Designing a minibinder against a bacterial nucleotidyl transferase domain

A phenylalanine near the start of a helix marks this site on the target, a bacterial polymerase nucleotidyl transferase domain-containing protein. Leucine and valine lie beside it, and farther along the helix come a serine, arginines and acidic residues. The binder is a helical protein of 66 residues. Every structure and binding effect described here is inferred by computation, and none has been observed.

Target sequence: MKRDEVLAIVAKHQGELQAMGVKSLALFGSVARDEAKPDSDVDFLVEFDDRPIGLFDVSRVRLYLEDVLGCSVDMGSPDSLKPYLRDRVLKEAICAF

Starting binder sequence: MSERERLIRLFDTALKYFEKFEKYRNFKSIYREFYRRYNPEDYFENEEEAERFFRERFERYLRRRQ

This is the structural model for those sequences.
Amino acid sequence: MKRDEVLAIVAKHQGELQAMGVKSLALFGSVARDEAKPDSDVDFLVEFDDRPIGLFDVSRVRLYLEDVLGCSVDMGSPDSLKPYLRDRVLKEAICAF
Amino acid sequence: MSERERLIRLFDTALKYFEKFEKYRNFKSIYREFYRRYNPEDYFENEEEAERFFRERFERYLRRRQ
């Protein structure tokens, strides 16, 4: 899937994602670089708002993204990245919202 | 897609993330939250059958990761 296609779809669904607790969503990895292969995951950095977020809230968001994009999604948070990887990933990341 | 299938997909997706949460260390802790939020027994013959079904999926997931 092309980078701009992913960004457009995610932006179109921003309201529903925010209703599920997503504060911000950024694309990174091979799709962000327009280097994705057909079997590539779409990689997102996700930040949730201050409400309590549990296992099934994260799972709901991943499943929703997979359904609207029609491909596999991988999600991480900036806080879950090792410090040296965090700088690299944040530098290439493209905010969808 | 049926509601049962939707719940199965949700549970399977959660198996990919549970280790990131200290609260969810075993099937019982995961299923308690799933049960409370989604009432999976409504889509099976009874509560015992629903729990057995999802326990088998959890155990299969763990075996595959070995």

Each variant is made from the best design so far and compared with it. Swaps always refer to the binder.

1. What does K16R, in the binder's first helix, do to the starting design? The variant ranks worse. K16 sits near the target's R62, positive beside positive, and arginine keeps that charge while coming into direct contact with R62. The closer approach may cost more in repulsion than it returns in this setting. The starting design stays.

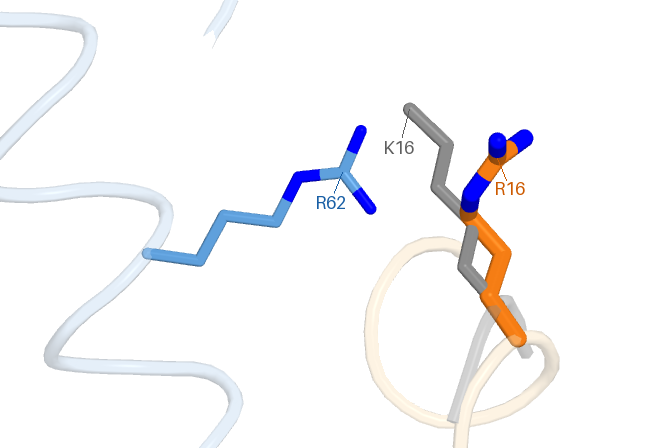
The K16R swap beside target R62, with the old side chain gray, the new one orange and the target's residues blue. Only one of the repeated predictions is pictured each time, with dashes for its possible hydrogen bonds; the discussion ignores those that don't recur across predictions.

2. How does R9N, earlier in the same helix, fare? By the model, it is less likely to bind. R9 lies against the target's L63 and forms a salt bridge with its D67. Asparagine, short and neutral, loses the bridge and only grazes L63, which suggests that this position needs reach and positive charge.

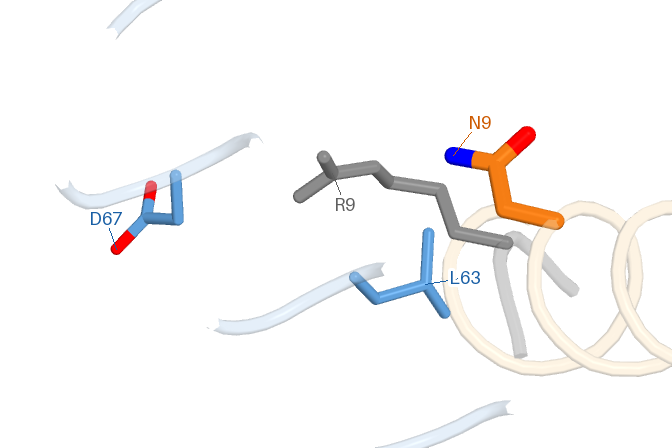
R9N with target L63 and D67.

3. What happens when T13L and A14V in the first helix are combined with F21L in the following loop? The variant is expected to be a far weaker binder. Beforehand, T13 touches the target's S59 and R62, A14 fits against L55 and F56 with a backbone hydrogen bond to S59, and F21 covers G54, L55 and V58. Afterward, the model cannot place the binder reliably. Valine may crowd a tight spot, or either leucine may fit poorly, but the three effects cannot be separated.

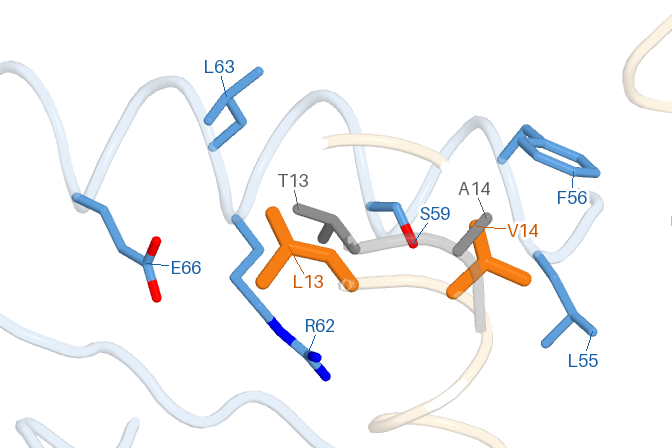
T13L and A14V with target L55, F56, S59, R62, L63 and E66.

4. What about F21T alone? It ranks far worse. The ring of F21 spreads over the target's G54, L55 and V58, and with threonine in its place no dependable complex emerges. A small, partly polar side chain probably cannot cover this hydrophobic patch. Both variants that remove the ring fare badly, though only this one isolates the position.

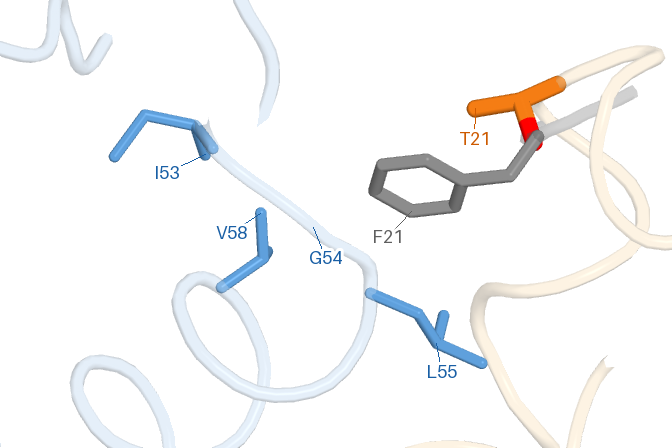
F21T with target I53, G54, L55 and V58.

5. How do T13D and F18Y in the first helix perform together with Y61F in the third? The variant ranks better and becomes the best design so far, so all three swaps carry forward. Where T13 simply touches the target's S59 and R62, D13 hydrogen-bonds to S59, forms a salt bridge with R62 and reaches L63. Y18 meets target L55 more lightly than F18 does, and position 61 stays clear of the target. Nearby, binder F11 gains contact with F56, while Y17 shifts from lying against R62 to lying against L55 and S59. The new charge pair is a plausible cause, but this variant alone cannot assign the credit.

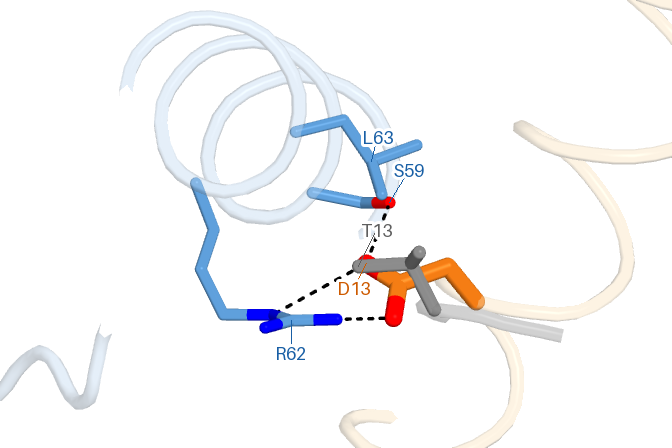
T13D with target S59, R62 and L63.

6. What comes of K23W, in the loop after the first helix? The model predicts a weaker binder, and the swap is dropped. Lysine only brushes the target's I53 and G54, and tryptophan does no more. The large ring finds no extra surface to cover, although the contacts do not explain the decline itself.

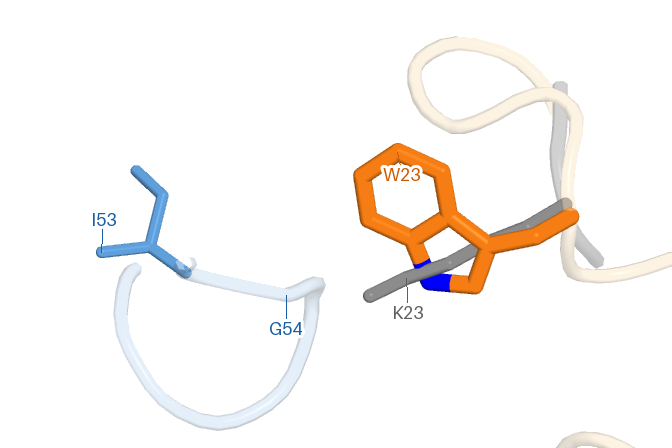
K23W with target I53 and G54.

7. How does the neighboring swap Y24R turn out? This variant is much less likely to bind, by the model. In the best design so far, Y24 rests on the target's G54 and L55 and hydrogen-bonds to the L55 backbone. Arginine makes no lasting contact. Binder E22 now touches L55, but L10 loses F56 and F21 loses I53. Tyrosine seems to suit this spot because it offers both a flat hydrophobic face and a hydrogen-bonding tip.

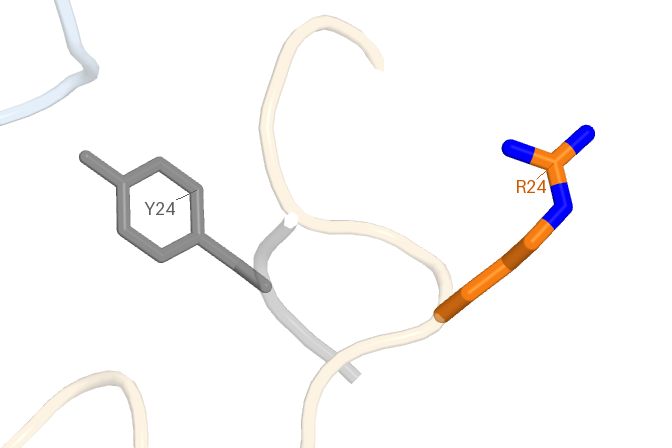
Y24R, with the old binder laid onto the new pose and no target residue close enough to be drawn.

8. What is the effect of F34I in the second helix? The design ranks far worse. Both side chains touch the target's F56, but with isoleucine the binder's Y17 comes away from L55, V58 and S59, while Y18 settles against L55. The aromatic ring may fill the space around F56 in a way that also keeps the first helix seated. Keeping a hydrophobic contact does not guarantee keeping the fit.

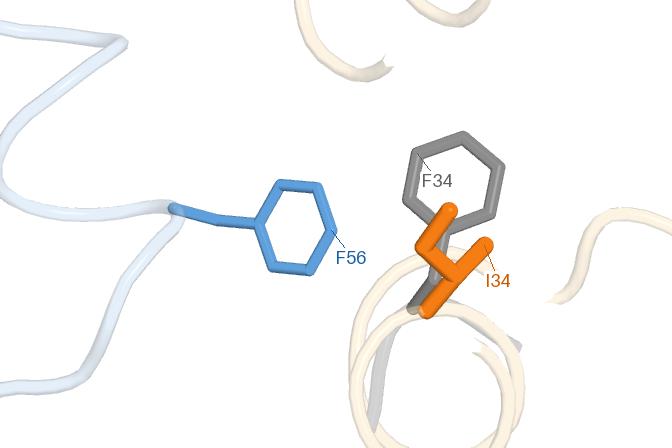
F34I with target F56.

9. What does K16R do in the design that now carries D13, Y18 and F61? It is expected to give a stronger binder, and the variant becomes the best design so far. As in variant 1, arginine comes into contact with the target's R62 despite their like charges. Here, binder Y17 also gives up its hydrogen bond to R62. Arginines can stack their flat ends, and the nearby negative charge of D13 may now make that favorable. This is an inference, but the same swap clearly ranks differently in different surroundings.

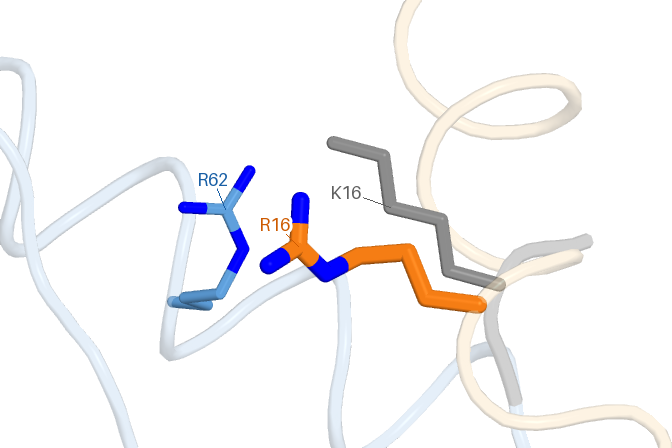
K16R with target R62, in the design carrying D13.

10. Where does E47A, in the third helix, leave the design? It ranks about the same, and E47 is retained. Neither glutamate nor alanine has a steady contact with the target, so removing this charge probably leaves the interface alone.

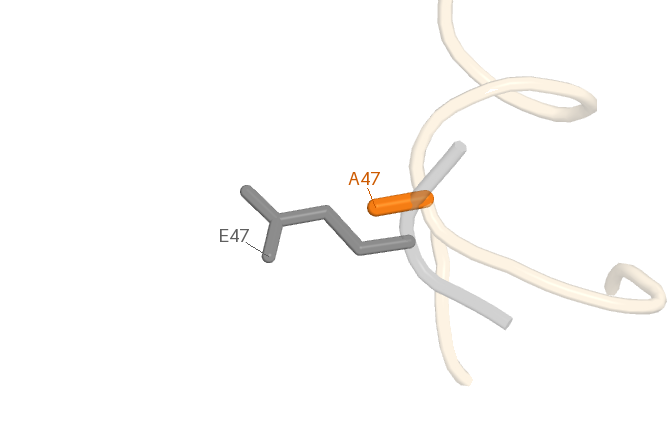
E47A, with no target residue close enough to be drawn.

11. What follows from R16W? The model finds the variant less likely to bind. R16 lies against the target's R62, whereas tryptophan makes no consistent contact with the target. An aromatic ring can stack against arginine in principle, but this one does not, so removing the like charge apparently fails to make up for the lost contact.

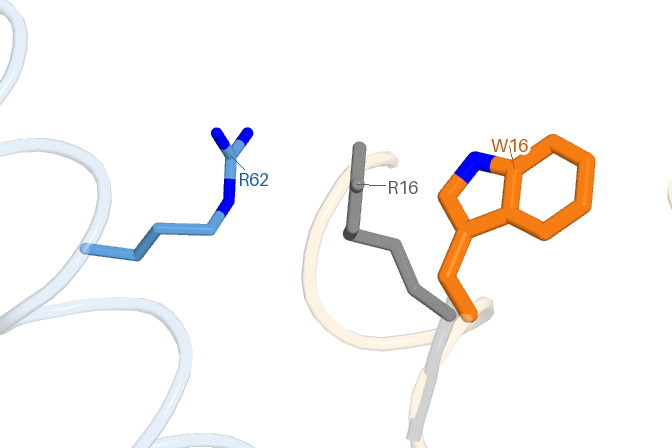
R16W with target R62.

12. What if D13T restores the original threonine? The result is expected to be a much weaker binder. Threonine still touches the target's S59 and R62, but the salt bridge to R62, the hydrogen bond to S59 and the contact with L63 disappear. Binder L10 picks up L63 and a backbone hydrogen bond to S59. Y17 leaves L55 and S59 and hydrogen-bonds to R62, and F21 loses I53. This single swap shows that D13 matters in the current design, and it supports the charge-pair reading of variant 5.

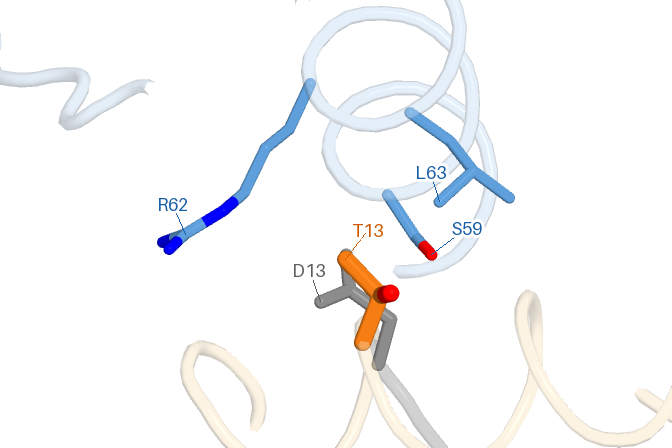
D13T with target S59, R62 and L63.

13. How does the combination of K23E in the loop with K28E and R37K in the second helix do? It ranks worse, and none of the swaps is kept. E23 loses the lysine's light touch on the target's I53 and G54, and position 28 remains out of contact. K37 preserves the salt bridge to target D57 without R37's closeness to the positive R60. Binder F21 loses V58, and Y24 loses its hydrogen bond to the L55 backbone. The loop appears disturbed, but no one swap can be blamed from this variant.

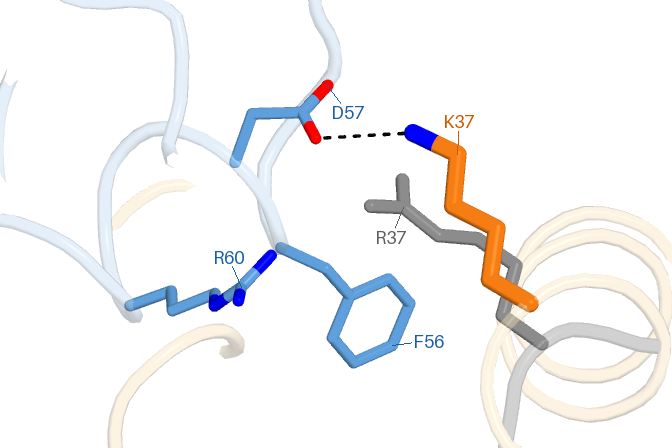
R37K, from the three-swap variant, with target F56, D57 and R60.

14. And R37K by itself? The predicted binding is essentially unchanged, so R37 stays. Either positive side chain bridges to the target's D57, and easing away from R60 brings no evident benefit. The decline in variant 13 therefore probably involves K23E, K28E or both.

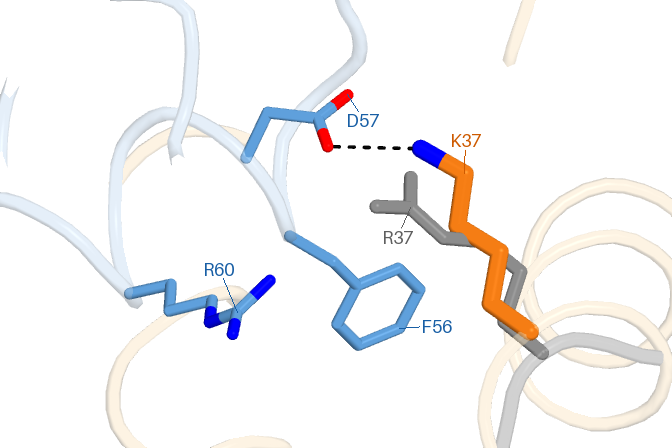
R37K alone, with target F56, D57 and R60.

15. What results from D13S and R16K in the first helix, plus N26D in the loop? By the model, binding becomes far less likely. S13 hydrogen-bonds to the target's R62 and touches L63, but it has no charge for a salt bridge and loses the bond to S59. K16 stays near R62 without lying against it, and position 26 has no steady contact either way. Binder F11 also loses F56, and Y17 slides from L55 and S59 toward R62. The drop agrees with variants 9 and 12, though each swap's share is unknown.

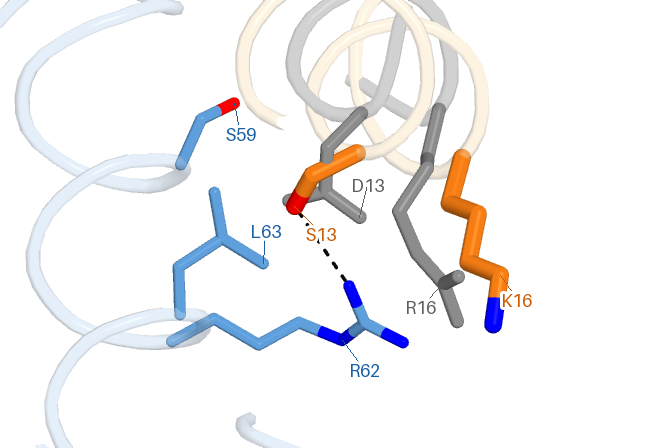
D13S and R16K with target S59, R62 and L63.

16. How does E33P in the second helix compare? It ranks worse. E33 lies against the target's F56, although its charge is near the similarly negative D57. Proline removes that possible repulsion but loses the contact too. It also lacks the backbone hydrogen that a helix uses for bonding, so it may distort this segment.

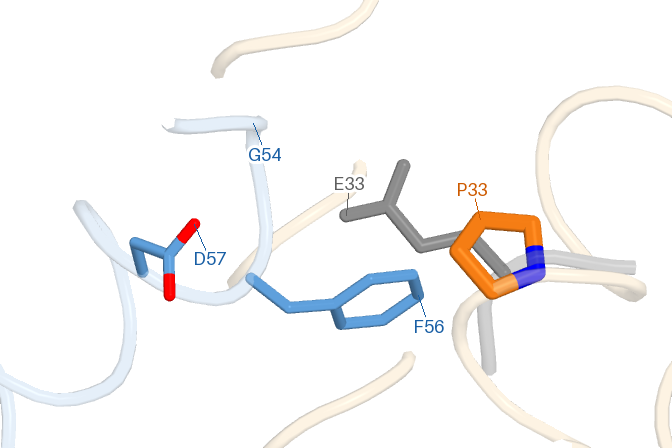
E33P with target G54, F56 and D57.

17. What about E33L at the same position? A weaker binder is predicted. Leucine keeps the contact with the target's F56 and removes the like charge beside D57, which looks attractive locally. Farther off, binder R9 gains a salt bridge to E66 and L10 reaches L63, but F21 loses I53, and Y24 loses both G54 and its hydrogen bond to the L55 backbone. The binder may be shifting at the expense of its loop. Neither replacement suggests that E33's charge needs removing.

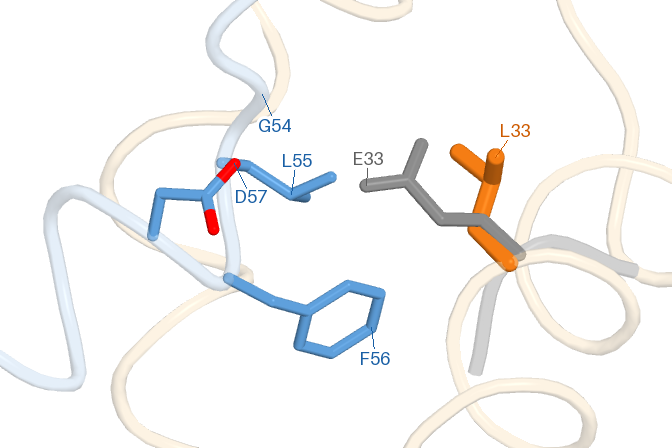
E33L with target G54, L55, F56 and D57.

18. What does the charge reversal R16E do? The variant ranks far worse. Glutamate might seem a natural partner for the target's R62, but it forms no stable contact, and R16's contact is lost. Binder Y17 turns toward R62 and abandons L55, V58 and S59, while Y18 moves against L55. A second acid one helical turn from D13 may be unfavorable, and an opposite charge offers little unless it actually meets its partner.

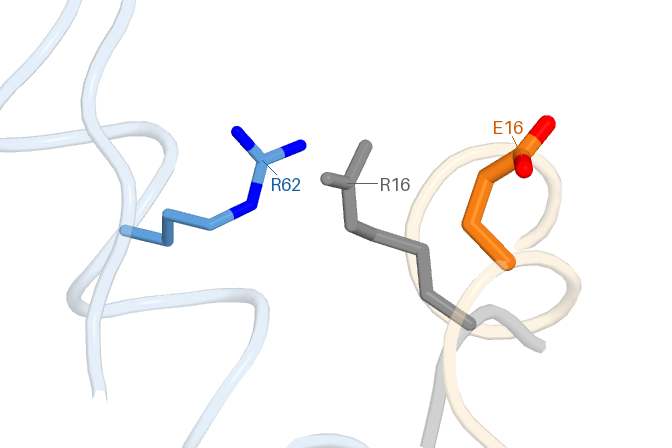
R16E with target R62.

The best design overall is variant 9, which carries T13D, K16R, F18Y and Y61F. It ranks far better than the starting design, and its interface is predicted with confidence.

Final binder sequence: MSERERLIRLFDDALRYYEKFEKYRNFKSIYREFYRRYNPEDYFENEEEAERFFRERFERFLRRRQ

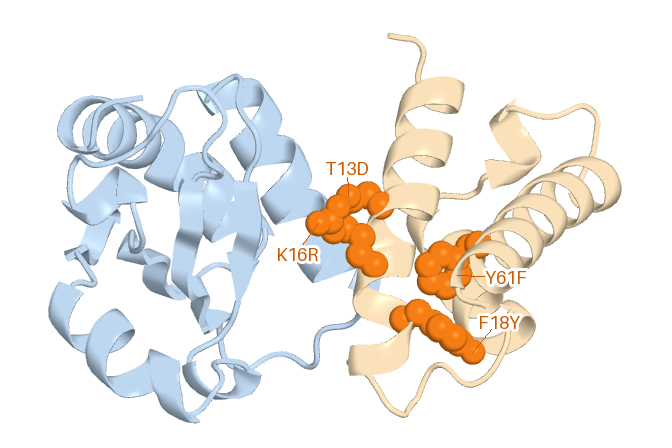
The whole final complex, with the target pale blue, the binder pale orange and the side chains that differ from the start as orange spheres.

What does this target want from a binder? The predictions favor close, largely aromatic cover over the target's L55, F56 and V58. Binder F21 and Y24 supply it from the loop, with Y24 also hydrogen-bonding to the L55 backbone, and F34 supplies it at F56. L10, F11, A14, Y17, I30 and Y38 complete the cover, though none is tested alone. Several of the largest declines come with Y17 leaving L55 and S59.

Along the polar stretch of the site, the predictions favor well-placed charges: aspartate at binder position 13 for the target's S59 and R62, and a long positive side chain at 9 for D67. At 37, arginine and lysine serve D57 about equally. Arginine is favored at 16 in the design carrying D13, but not in the starting design, and glutamate is preferred at 33 over proline or leucine.

The predictions argue against replacing the rings at 21, 24 and 34, neutralizing 9 or 13, adding tryptophan at 16 or 23, and placing an acid at 16. They also caution against removing a like charge merely because it looks unfavorable, since the neighboring contacts can be lost with it.